Designing a minibinder against a Thalassomonas type III secretion protein

The binder covers a largely helical surface of its target, a type III secretion protein from Thalassomonas, where leucines, alanines and phenylalanines lie among charged side chains. Every structure and binding outcome here is computed, and none is measured.

Target sequence: MNTMSGIALSAGTAASEREISPQAVQKSLAETGLLAVAHGEIEQAQIIFNYLLNVRPGAFITDLGFALIALANRQYATATTLLQRHSQSEQDKDLAHAFLALVCYLNNEMAQGLVYSRQAQAGNSPEAAQLARELAAEIKSSGENQHGY

Starting binder, 66 residues: MDDEFLKLLIEIAKSLFSEELYEAFVEAEKEENDDDDDDDEDKRKVRIFKALVKATKSVIDEYFDD

Structure prediction before any mutation:
């Protein structure tokens, strides 16, 4: 009957001997949630990212986690909606555009993928620009077979 | 937290790409010992995969970096 108390006591005892920042706990939860996605444990991933949503409402990392869950389920429209929430954020828009280009590429929407790729490349995030460049190169290579009509 | 984080990002990329892309990634790592000037489709997809891993790690690091 006291299973949750026992689990929390065990973990809390080891952790409570040190000063633990909320950021460090939230980082570990985000990493654990992504691990759960990778292992196909979608319900656990949703529980973790629901918690992160409550403590960090509107954070890009939380919507990215849900977008990756959606992509694992091939729910491309859901992933697009989640990422588009951040497409006007000066802090996150470059990465949001790069991941939107990824969603478009996976969903075979090559023209729109190039548009998002150009937006990400024009921004200030080196990681977003690199992902966008590689996606654009792949889309252009696919366009070399453009003869159908 | 160390190499396990990188393995996590690789597994997420596996979920987003086919098994064929995962095998291309493994094969590209072997080609580091044989020949690495090949610029074919499999190599481009591995570069996308590595860029995806770095972008995801960048989001986590920037949001939780002290």
């Amino acid at each position: 009957m006291n299973t949750m108390s026992g689990i929390a006591l065990s973990a809390g005892t080891a952790a409570s001997e040190r000063e633990i920042s909320p950021q460090a706990v939230q980082k570990s939860l985000a990493e654990t949630g992504l691990l759960a996605v990778a292992h196909g444990e979608i319900e656990q991933a949703q529980i973790i990212f629901n918690y992160l949503l409550n403590v960090r409402p509107g954070a890009f990392i939380t919507d990215l986690g849900f977008a990756l869950i959606a992509l694992a389920n091939r729910q491309y429209a859901t992933a697009t909606t989640l990422l588009q929430r951040h497409s006007q954020s000066e802090q996150d828009k470059d990465l949001a555009h790069a991941f939107l280009a990824l969603v478009c590429y996976l969903n075979n929407e090559m023209a729109q993928g190039l548009v998002y790729s150009r937006q990400a490349q024009a921004g200030n995030s080196p990681e977003a620009a690199q992902l966008a460049r590689e996606l654009a190169a792949e889309i252009k290579s696919s366009g070399e077979n453009q003869h159908g009509y | 937290m160390d190499d396990e984080f990188l393995k996590l990002l690789i597994e997420i990329a596996k979920s987003l790409f086919s098994e064929e892309l995962y095998e291309a990634f493994v094969e590209a790592e072997k080609e580091e010992n044989d020949d690495d000037d090949d610029d074919d489709e499999d190599k481009r997809k591995v570069r996308i995969f590595k860029a995806l891993v770095k972008a995801t790690k960048s989001v986590i690091d920037e949001y939780f970096d002290d």

Each design mutates the reference, meaning the best binder so far. Mutated residues always belong to the binder, and the partners they touch belong to the target.

Problem. Ile12 in helix 1 and Glu62 in helix 3 make no steady target contact. Can Ile12→Trp with Glu62→Gln out-bind the starting design in prediction?

Solution. Yes, it can, and it becomes the reference. Trp12 lies against Val37, Ala38 and Leu68, Gln62 hydrogen-bonds to Asp92, and binder Phe5 reaches Leu34. Added nonpolar burial, the hydrogen bond or both may help.

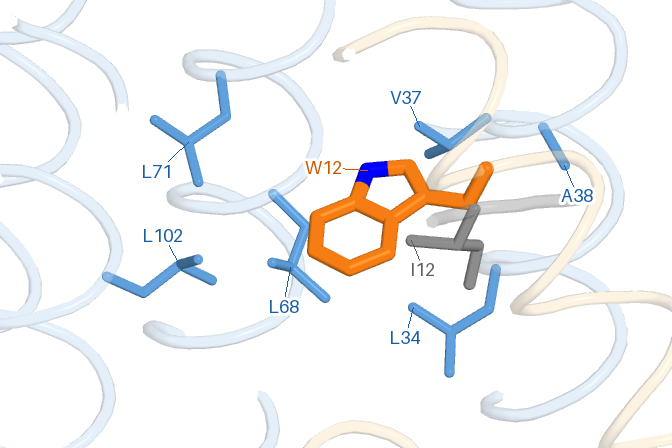
Ile12→Trp near target Val37, Ala38 and Leu68, with the old side chain gray, the new one orange and target residues blue. The close-ups each come from a single predicted structure, whose polar contacts are dashed; the text goes by what most predictions agree on, which may be fewer bonds.

Problem. In helix 3, Ile48 touches Glu134, Leu135 and Glu138, while Gln62 bonds to Asp92. Would Ile48→Arg with Gln62→Asn leave binding unaffected?

Solution. No, predicted binding drops sharply, and no reliable pose emerges. Despite the nearby glutamates, arginine may cover Leu135 poorly, and asparagine may be too short for Asp92.

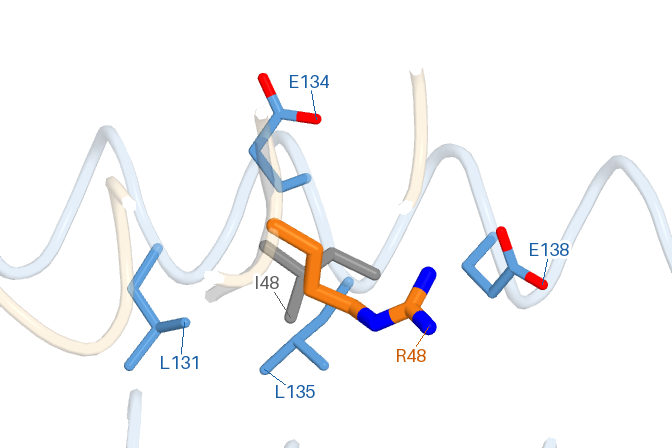
Ile48→Arg near target Glu134, Leu135 and Glu138.

Problem. Loop residue Leu16 touches Leu71 and Leu106, and Glu41 in helix 3 sits near the like-charged Glu138. Should Leu16→Asn with Glu41→Lys bind worse?

Solution. Yes, it is predicted to, and its placement is uncertain. Losing leucine's nonpolar contacts may outweigh any relief of charge repulsion.

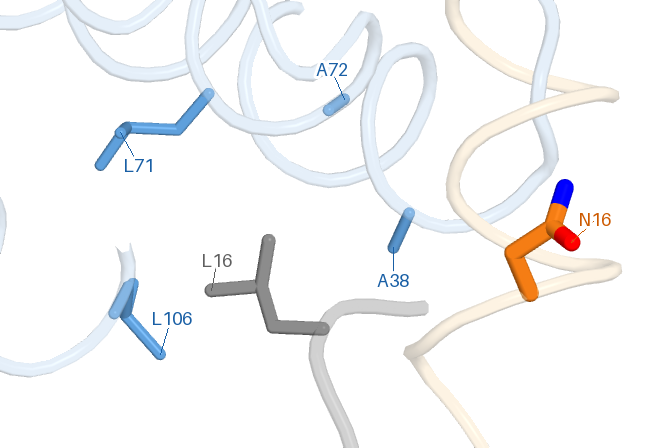
Leu16→Asn, overlaid on the earlier pose, near target Leu71 and Leu106.

Problem. Val59 in helix 3 nestles among Phe60, Ile61, Leu64 and Leu95. Is Val59→Leu worth keeping?

Solution. Not especially; modelled binding barely changes. Leucine meets the same partners, and binder Tyr63 gains a hydrogen bond to the Phe60 backbone. This pocket seems to accept either aliphatic side chain.

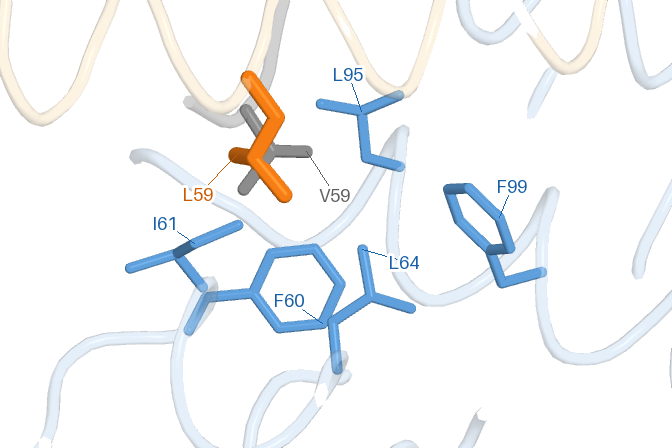
Val59→Leu among target Phe60, Ile61, Leu64 and Leu95.

Problem. In helix 3, Ala55 rests on Phe99 and Leu131, and Ser58 on Glu127. Does Ala55→Ile with Ser58→Pro improve binding?

Solution. No, predicted binding worsens, with no dependable pose. Isoleucine may crowd a tight spot, and proline, lacking a backbone NH, may disrupt the helix.

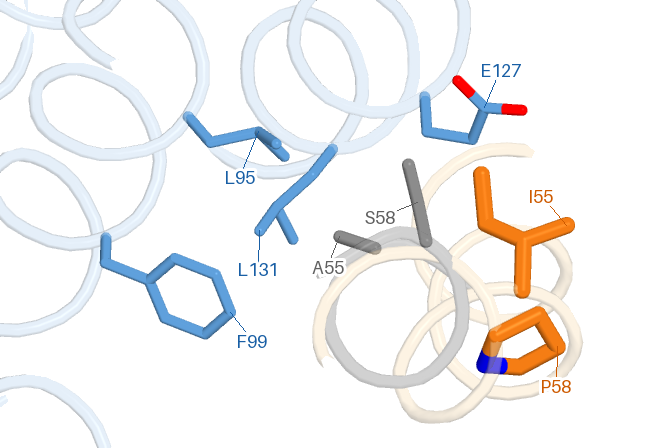
Ala55→Ile and Ser58→Pro, overlaid on the earlier pose, near target Phe99, Glu127 and Leu131.

Problem. Ala51 in helix 3 lies against Gln130 and Leu131. What affinity change is expected for Ala51→Asp?

Solution. A large predicted decrease, with the binder's position left in doubt. Burying a carboxylate against leucine, close to target Glu134, probably costs both desolvation and repulsion.

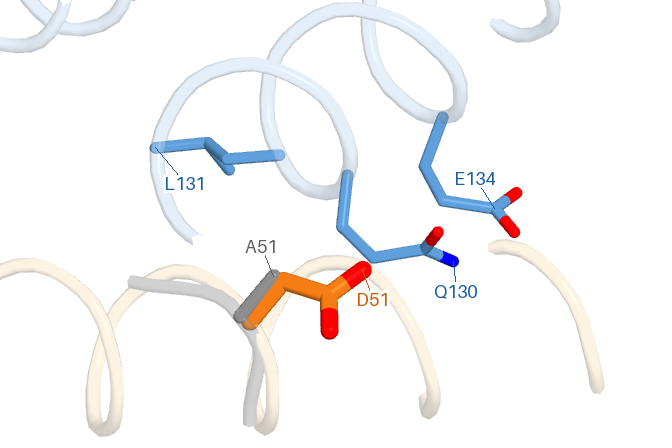
Ala51→Asp near target Gln130, Leu131 and Glu134.

Problem. Ala55 offers just a methyl group to Phe99 and Leu131. Can Ala55→Gly out-bind the reference?

Solution. No, it falls far short in prediction and cannot be placed reliably. Glycine probably leaves a gap and loosens the helix, suggesting that alanine fits closely here.

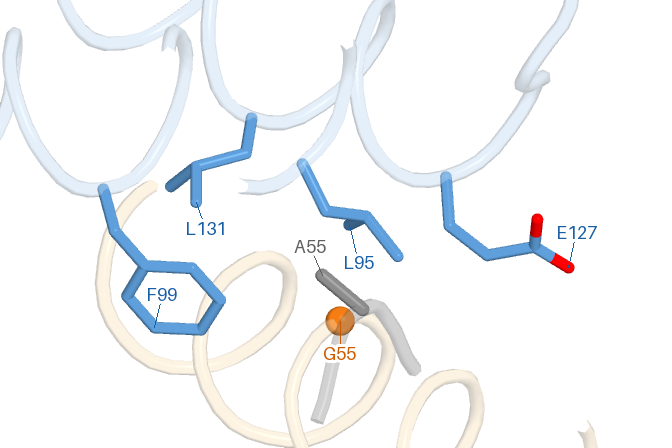
Ala55→Gly near target Phe99 and Leu131.

Problem. Tyr63 in helix 3 touches Ala59, Phe60 and Ile61, hydrogen-bonds to Asp92 and makes a backbone hydrogen bond with Arg56. Is it true that Tyr63→Glu leaves binding unaffected?

Solution. No, predicted binding rises, and this becomes the reference. Glu63 forms a salt bridge with Arg56 and touches Ile61. The pose shifts, separating binder Phe5, Leu8 and Leu16 from target Leu34, Leu35 and Leu71, respectively. The gain may come from the charge pair or from shedding the bulky ring.

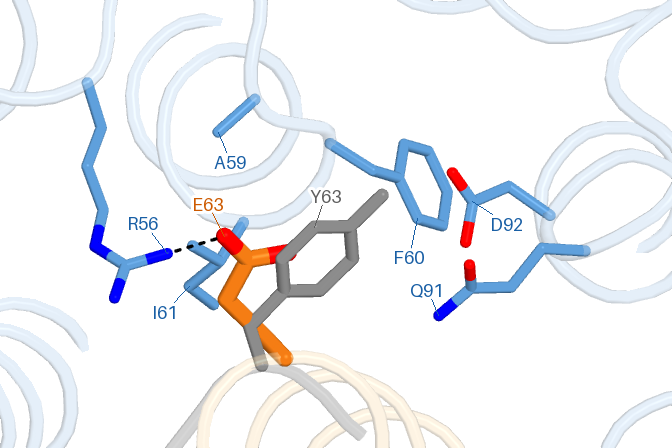
Tyr63→Glu near target Arg56, Ile61 and Asp92.

Problem. Loop residue Phe17 touches Leu35, and Glu63 pairs with Arg56. Should Phe17→Leu with Glu63→Gln bind worse?

Solution. No, it is predicted to bind about the same, so the reference stays. Leu17 has no steady partner. Gln63 hydrogen-bonds to Asp92 and the backbone of Phe60 and Ile61, and makes a backbone bond with Arg56, perhaps compensating for the salt bridge.

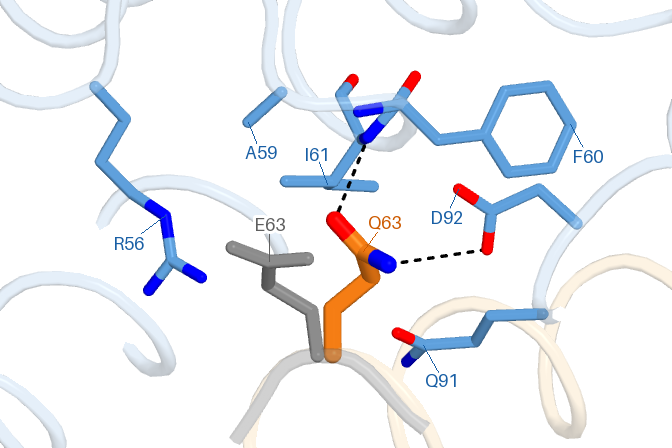
Glu63→Gln near target Arg56, Phe60, Ile61 and Asp92.

Problem. In helix 3, Arg44 forms a salt bridge with Glu138 and a hydrogen bond with Ser141, while Asp65 grazes Gln23. Is Arg44→Asn with Asp65→Gln worth adopting?

Solution. Not especially; computed binding hardly moves. The pose shifts, Asn44 only brushes those partners, and Gln65 has no steady contact. The Arg44 bridge appears dispensable.

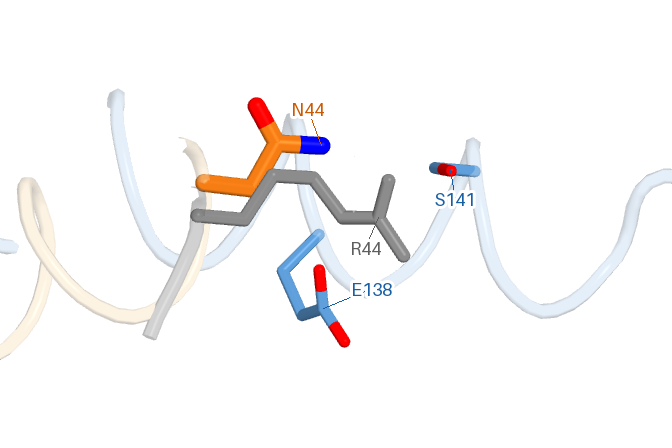
Arg44→Asn near target Glu138 and Ser141.

Problem. Asp3 in helix 1 forms a salt bridge with Arg74. Does Asp3→Glu improve binding?

Solution. No, the prediction is roughly neutral. Glutamate keeps the bridge, and its extra length apparently adds nothing.

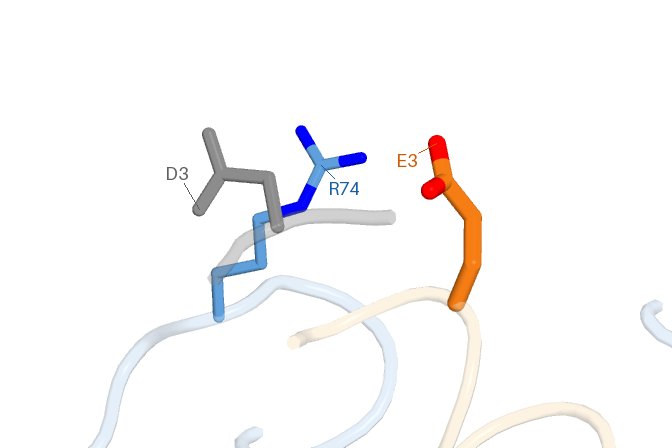
Asp3→Glu near target Arg74, with the old binder overlaid on the new pose.

Problem. Ala13 in helix 1 touches Ala38, and Glu63 meets Arg56 and Ile61. What affinity change is expected for Ala13→Ile with Glu63→Phe?

Solution. A predicted decrease. In a shifted pose, Ile13 loses steady contact, and Phe63 touches Gln26, Arg56, Ala59 and Ile61 without a salt bridge. Binder Phe64 loses Ala30, Arg56 and Ile61, so the adjacent rings may be competing.

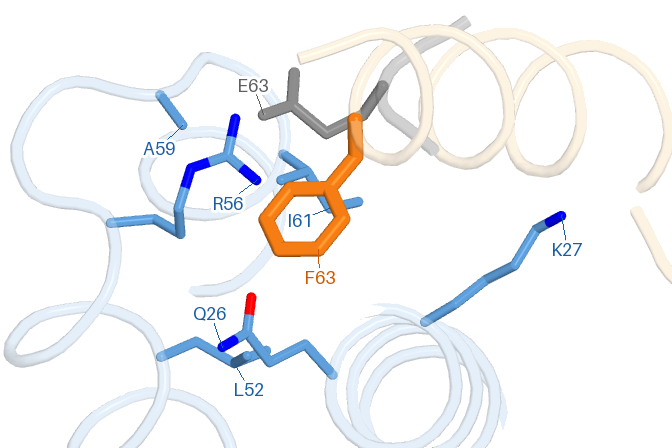
Glu63→Phe near target Gln26, Arg56, Ala59 and Ile61.

Problem. Asp3 pairs with Arg74, and Arg47 in helix 3 with Glu134. Can Asp3→Glu with Arg47→Lys out-bind the reference?

Solution. No, the prediction is a tie. The pose shifts and both salt bridges disappear, although Lys47 still touches Glu134. Neither bridge seems essential.

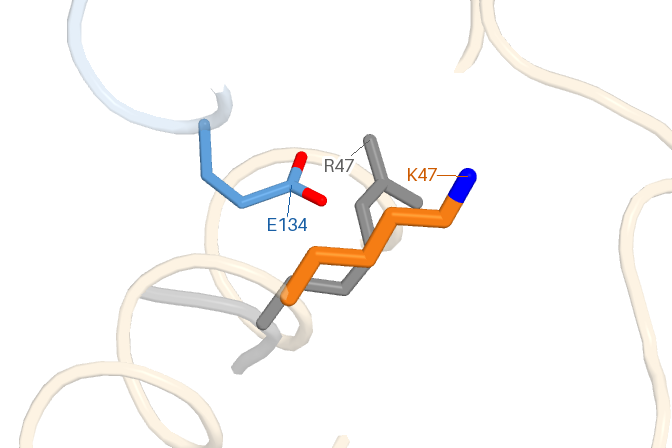
Arg47→Lys near target Glu134.

Problem. Glu63 pairs with Arg56, and the terminal Asp66 grazes Gln23. Would Glu63→Tyr with Asp66→Asn leave binding unaffected?

Solution. No, predicted binding drops. Tyr63 regains its earlier contacts but gives up the salt bridge, and binder Phe64 loses Gln23. Asn66 still only grazes Gln23, so undoing the earlier gain at position 63 is the likelier cause.

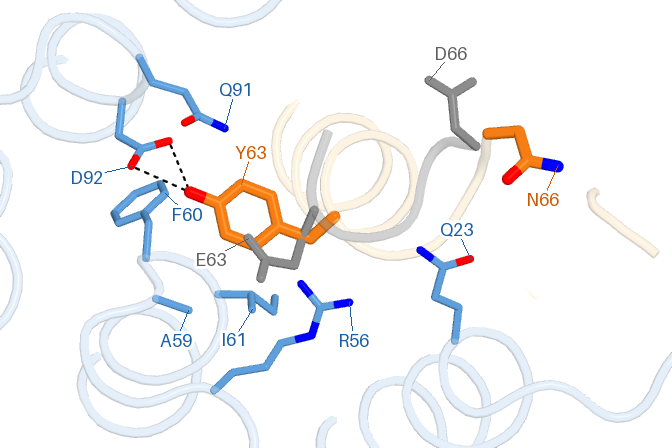
Glu63→Tyr and Asp66→Asn near target Gln23, Arg56 and Asp92.

Problem. In helix 3, Ile60 touches Lys27, Glu31, Leu34 and Ile61, while Phe64 spans Gln23, Gln26, Lys27, Ala30, Arg56 and Ile61. Should Ile60→Val with Phe64→Asn bind worse?

Solution. Yes, modelled binding is weaker. Each new residue retains only Lys27, suggesting that this patch needs nonpolar bulk, though the two effects cannot be separated.

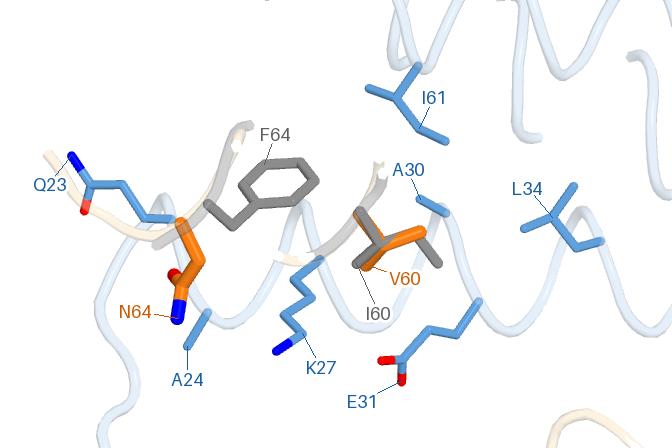
Ile60→Val and Phe64→Asn near target Lys27, Ala30, Leu34 and Ile61.

Problem. In helix 1, Ile10 only brushes Ala38, and Ala13 rests against it. Is Ile10→Phe with Ala13→Met worth keeping?

Solution. Yes, predicted binding improves greatly, and this becomes the reference. Phe10 covers Val37, Ala38, Leu71 and Ala72, and Met13 reaches Ala38 and Leu68. Binder Met1, Leu6 and Leu9 gain target Tyr76, Leu106 and Leu102, respectively, although binder Phe64 loses Gln23. Together, the larger side chains probably seat helix 1 more fully on this hydrophobic surface.

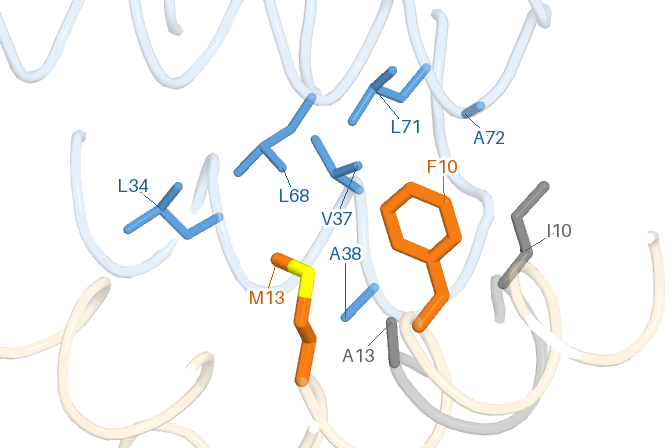
Ile10→Phe and Ala13→Met near target Val37, Ala38, Leu68 and Leu71.

Problem. Leu6 in helix 1 lies against Arg74 and Leu106, and Lys45 in helix 3 grazes Glu138. Does Leu6→Asn with Lys45→Glu improve binding?

Solution. No, predicted binding is far worse. Neither new residue holds a contact. Binder Met1 loses Tyr76 and Leu106, and binder Leu9 loses Leu102. Binder Asp61 gains a salt bridge with Lys27, and binder Glu63 a backbone bond with Arg56, but these apparently cannot replace helix 1's packing. Glu45 may also repel target Glu138.

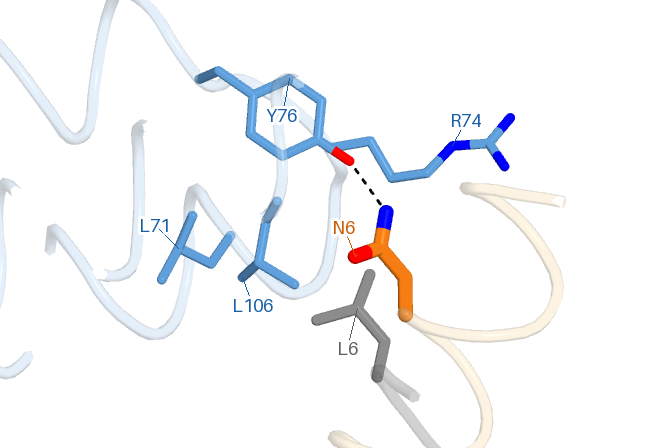
Leu6→Asn near target Arg74, Tyr76 and Leu106.

Problem. Phe17 now touches Glu31, Leu34 and Leu35, and Glu63 still pairs with Arg56. What affinity change is expected for Phe17→Ile with Glu63→Asp?

Solution. A large predicted decrease. Ile17 loses Leu34, and binder Phe10, Ala55 and Ile60 also shed contacts. Asp63 gains backbone hydrogen bonds but loses the salt bridge and sits near Asp92. Repulsion there may explain why aspartate fares worse than neutral glutamine, though Ile17 could share the blame.

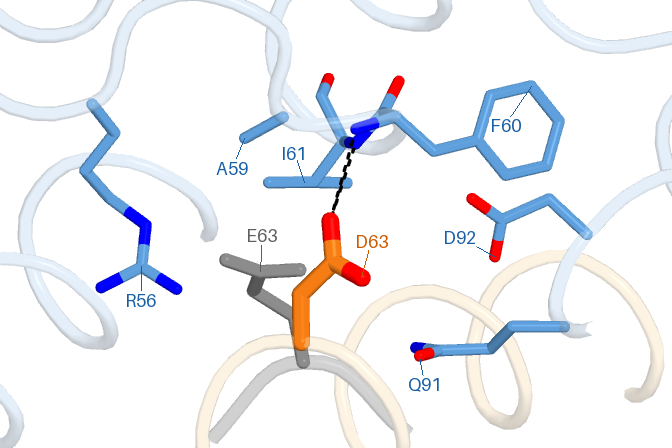
Glu63→Asp near target Arg56, Ile61 and Asp92.

Problem. In helix 3, Leu52 presses on Phe99 and Leu131, while Thr56 skims Leu34, Leu64 and Phe99. Can Leu52→Ala with Thr56→Met out-bind the reference?

Solution. No, it is predicted to fall short. Ala52 keeps only Leu131, while Met56 reaches Leu68 and Phe99. Binder Asp61 and Glu63 gain polar contacts, but binder Leu9, Met13 and Ala55 lose target Leu102, Leu68 and Glu127, respectively. Met56 may displace binder Met13 without filling the space that leucine leaves.

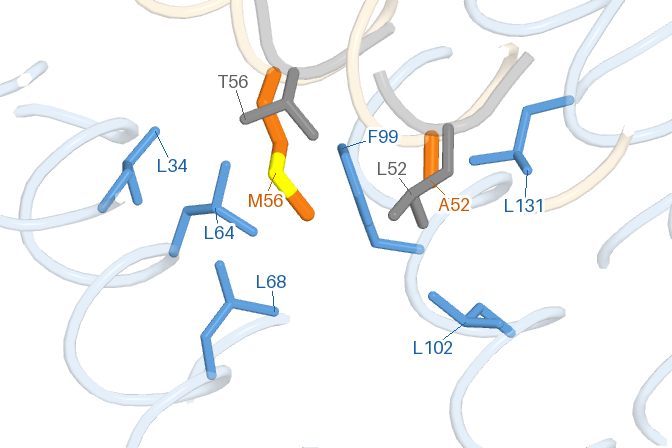
Leu52→Ala and Thr56→Met near target Leu68, Phe99 and Leu131.

The best design overall carries Ile10→Phe, Ile12→Trp, Ala13→Met, Glu62→Gln and Tyr63→Glu. It is predicted to bind far better than the start, with a confidently modelled interface.

Final binder: MDDEFLKLLFEWMKSLFSEELYEAFVEAEKEENDDDDDDDEDKRKVRIFKALVKATKSVIDQEFDD

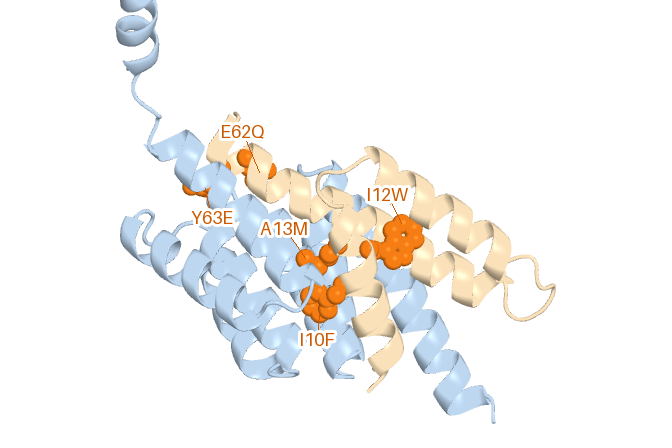
The final complex, with the target pale blue, the binder pale orange and side chains that differ from the start as orange spheres.

The predictions favor broad nonpolar coverage from two binder helices. On helix 1, that means leucine at 6 and large hydrophobic residues at 10 and 13, tested as a pair. On helix 3, it means alanine at 51 and 55, aliphatic side chains at 48, 52, 59 and 60, and phenylalanine at 64. Binder Trp12 and Gln62 arrive together with a gain but have no steady contacts in the final model, so their lasting role is unclear.

At binder position 63, the predictions favor glutamate facing target Arg56, with glutamine apparently tolerated, while salt bridges from positions 3, 44 and 47 seem optional. They disfavor aspartate at 51 and glycine at 55. On the less certain evidence of paired mutations, they also disfavor aspartate or aromatic rings at 63, proline within helix 3, and polar or smaller replacements at the main hydrophobic contacts.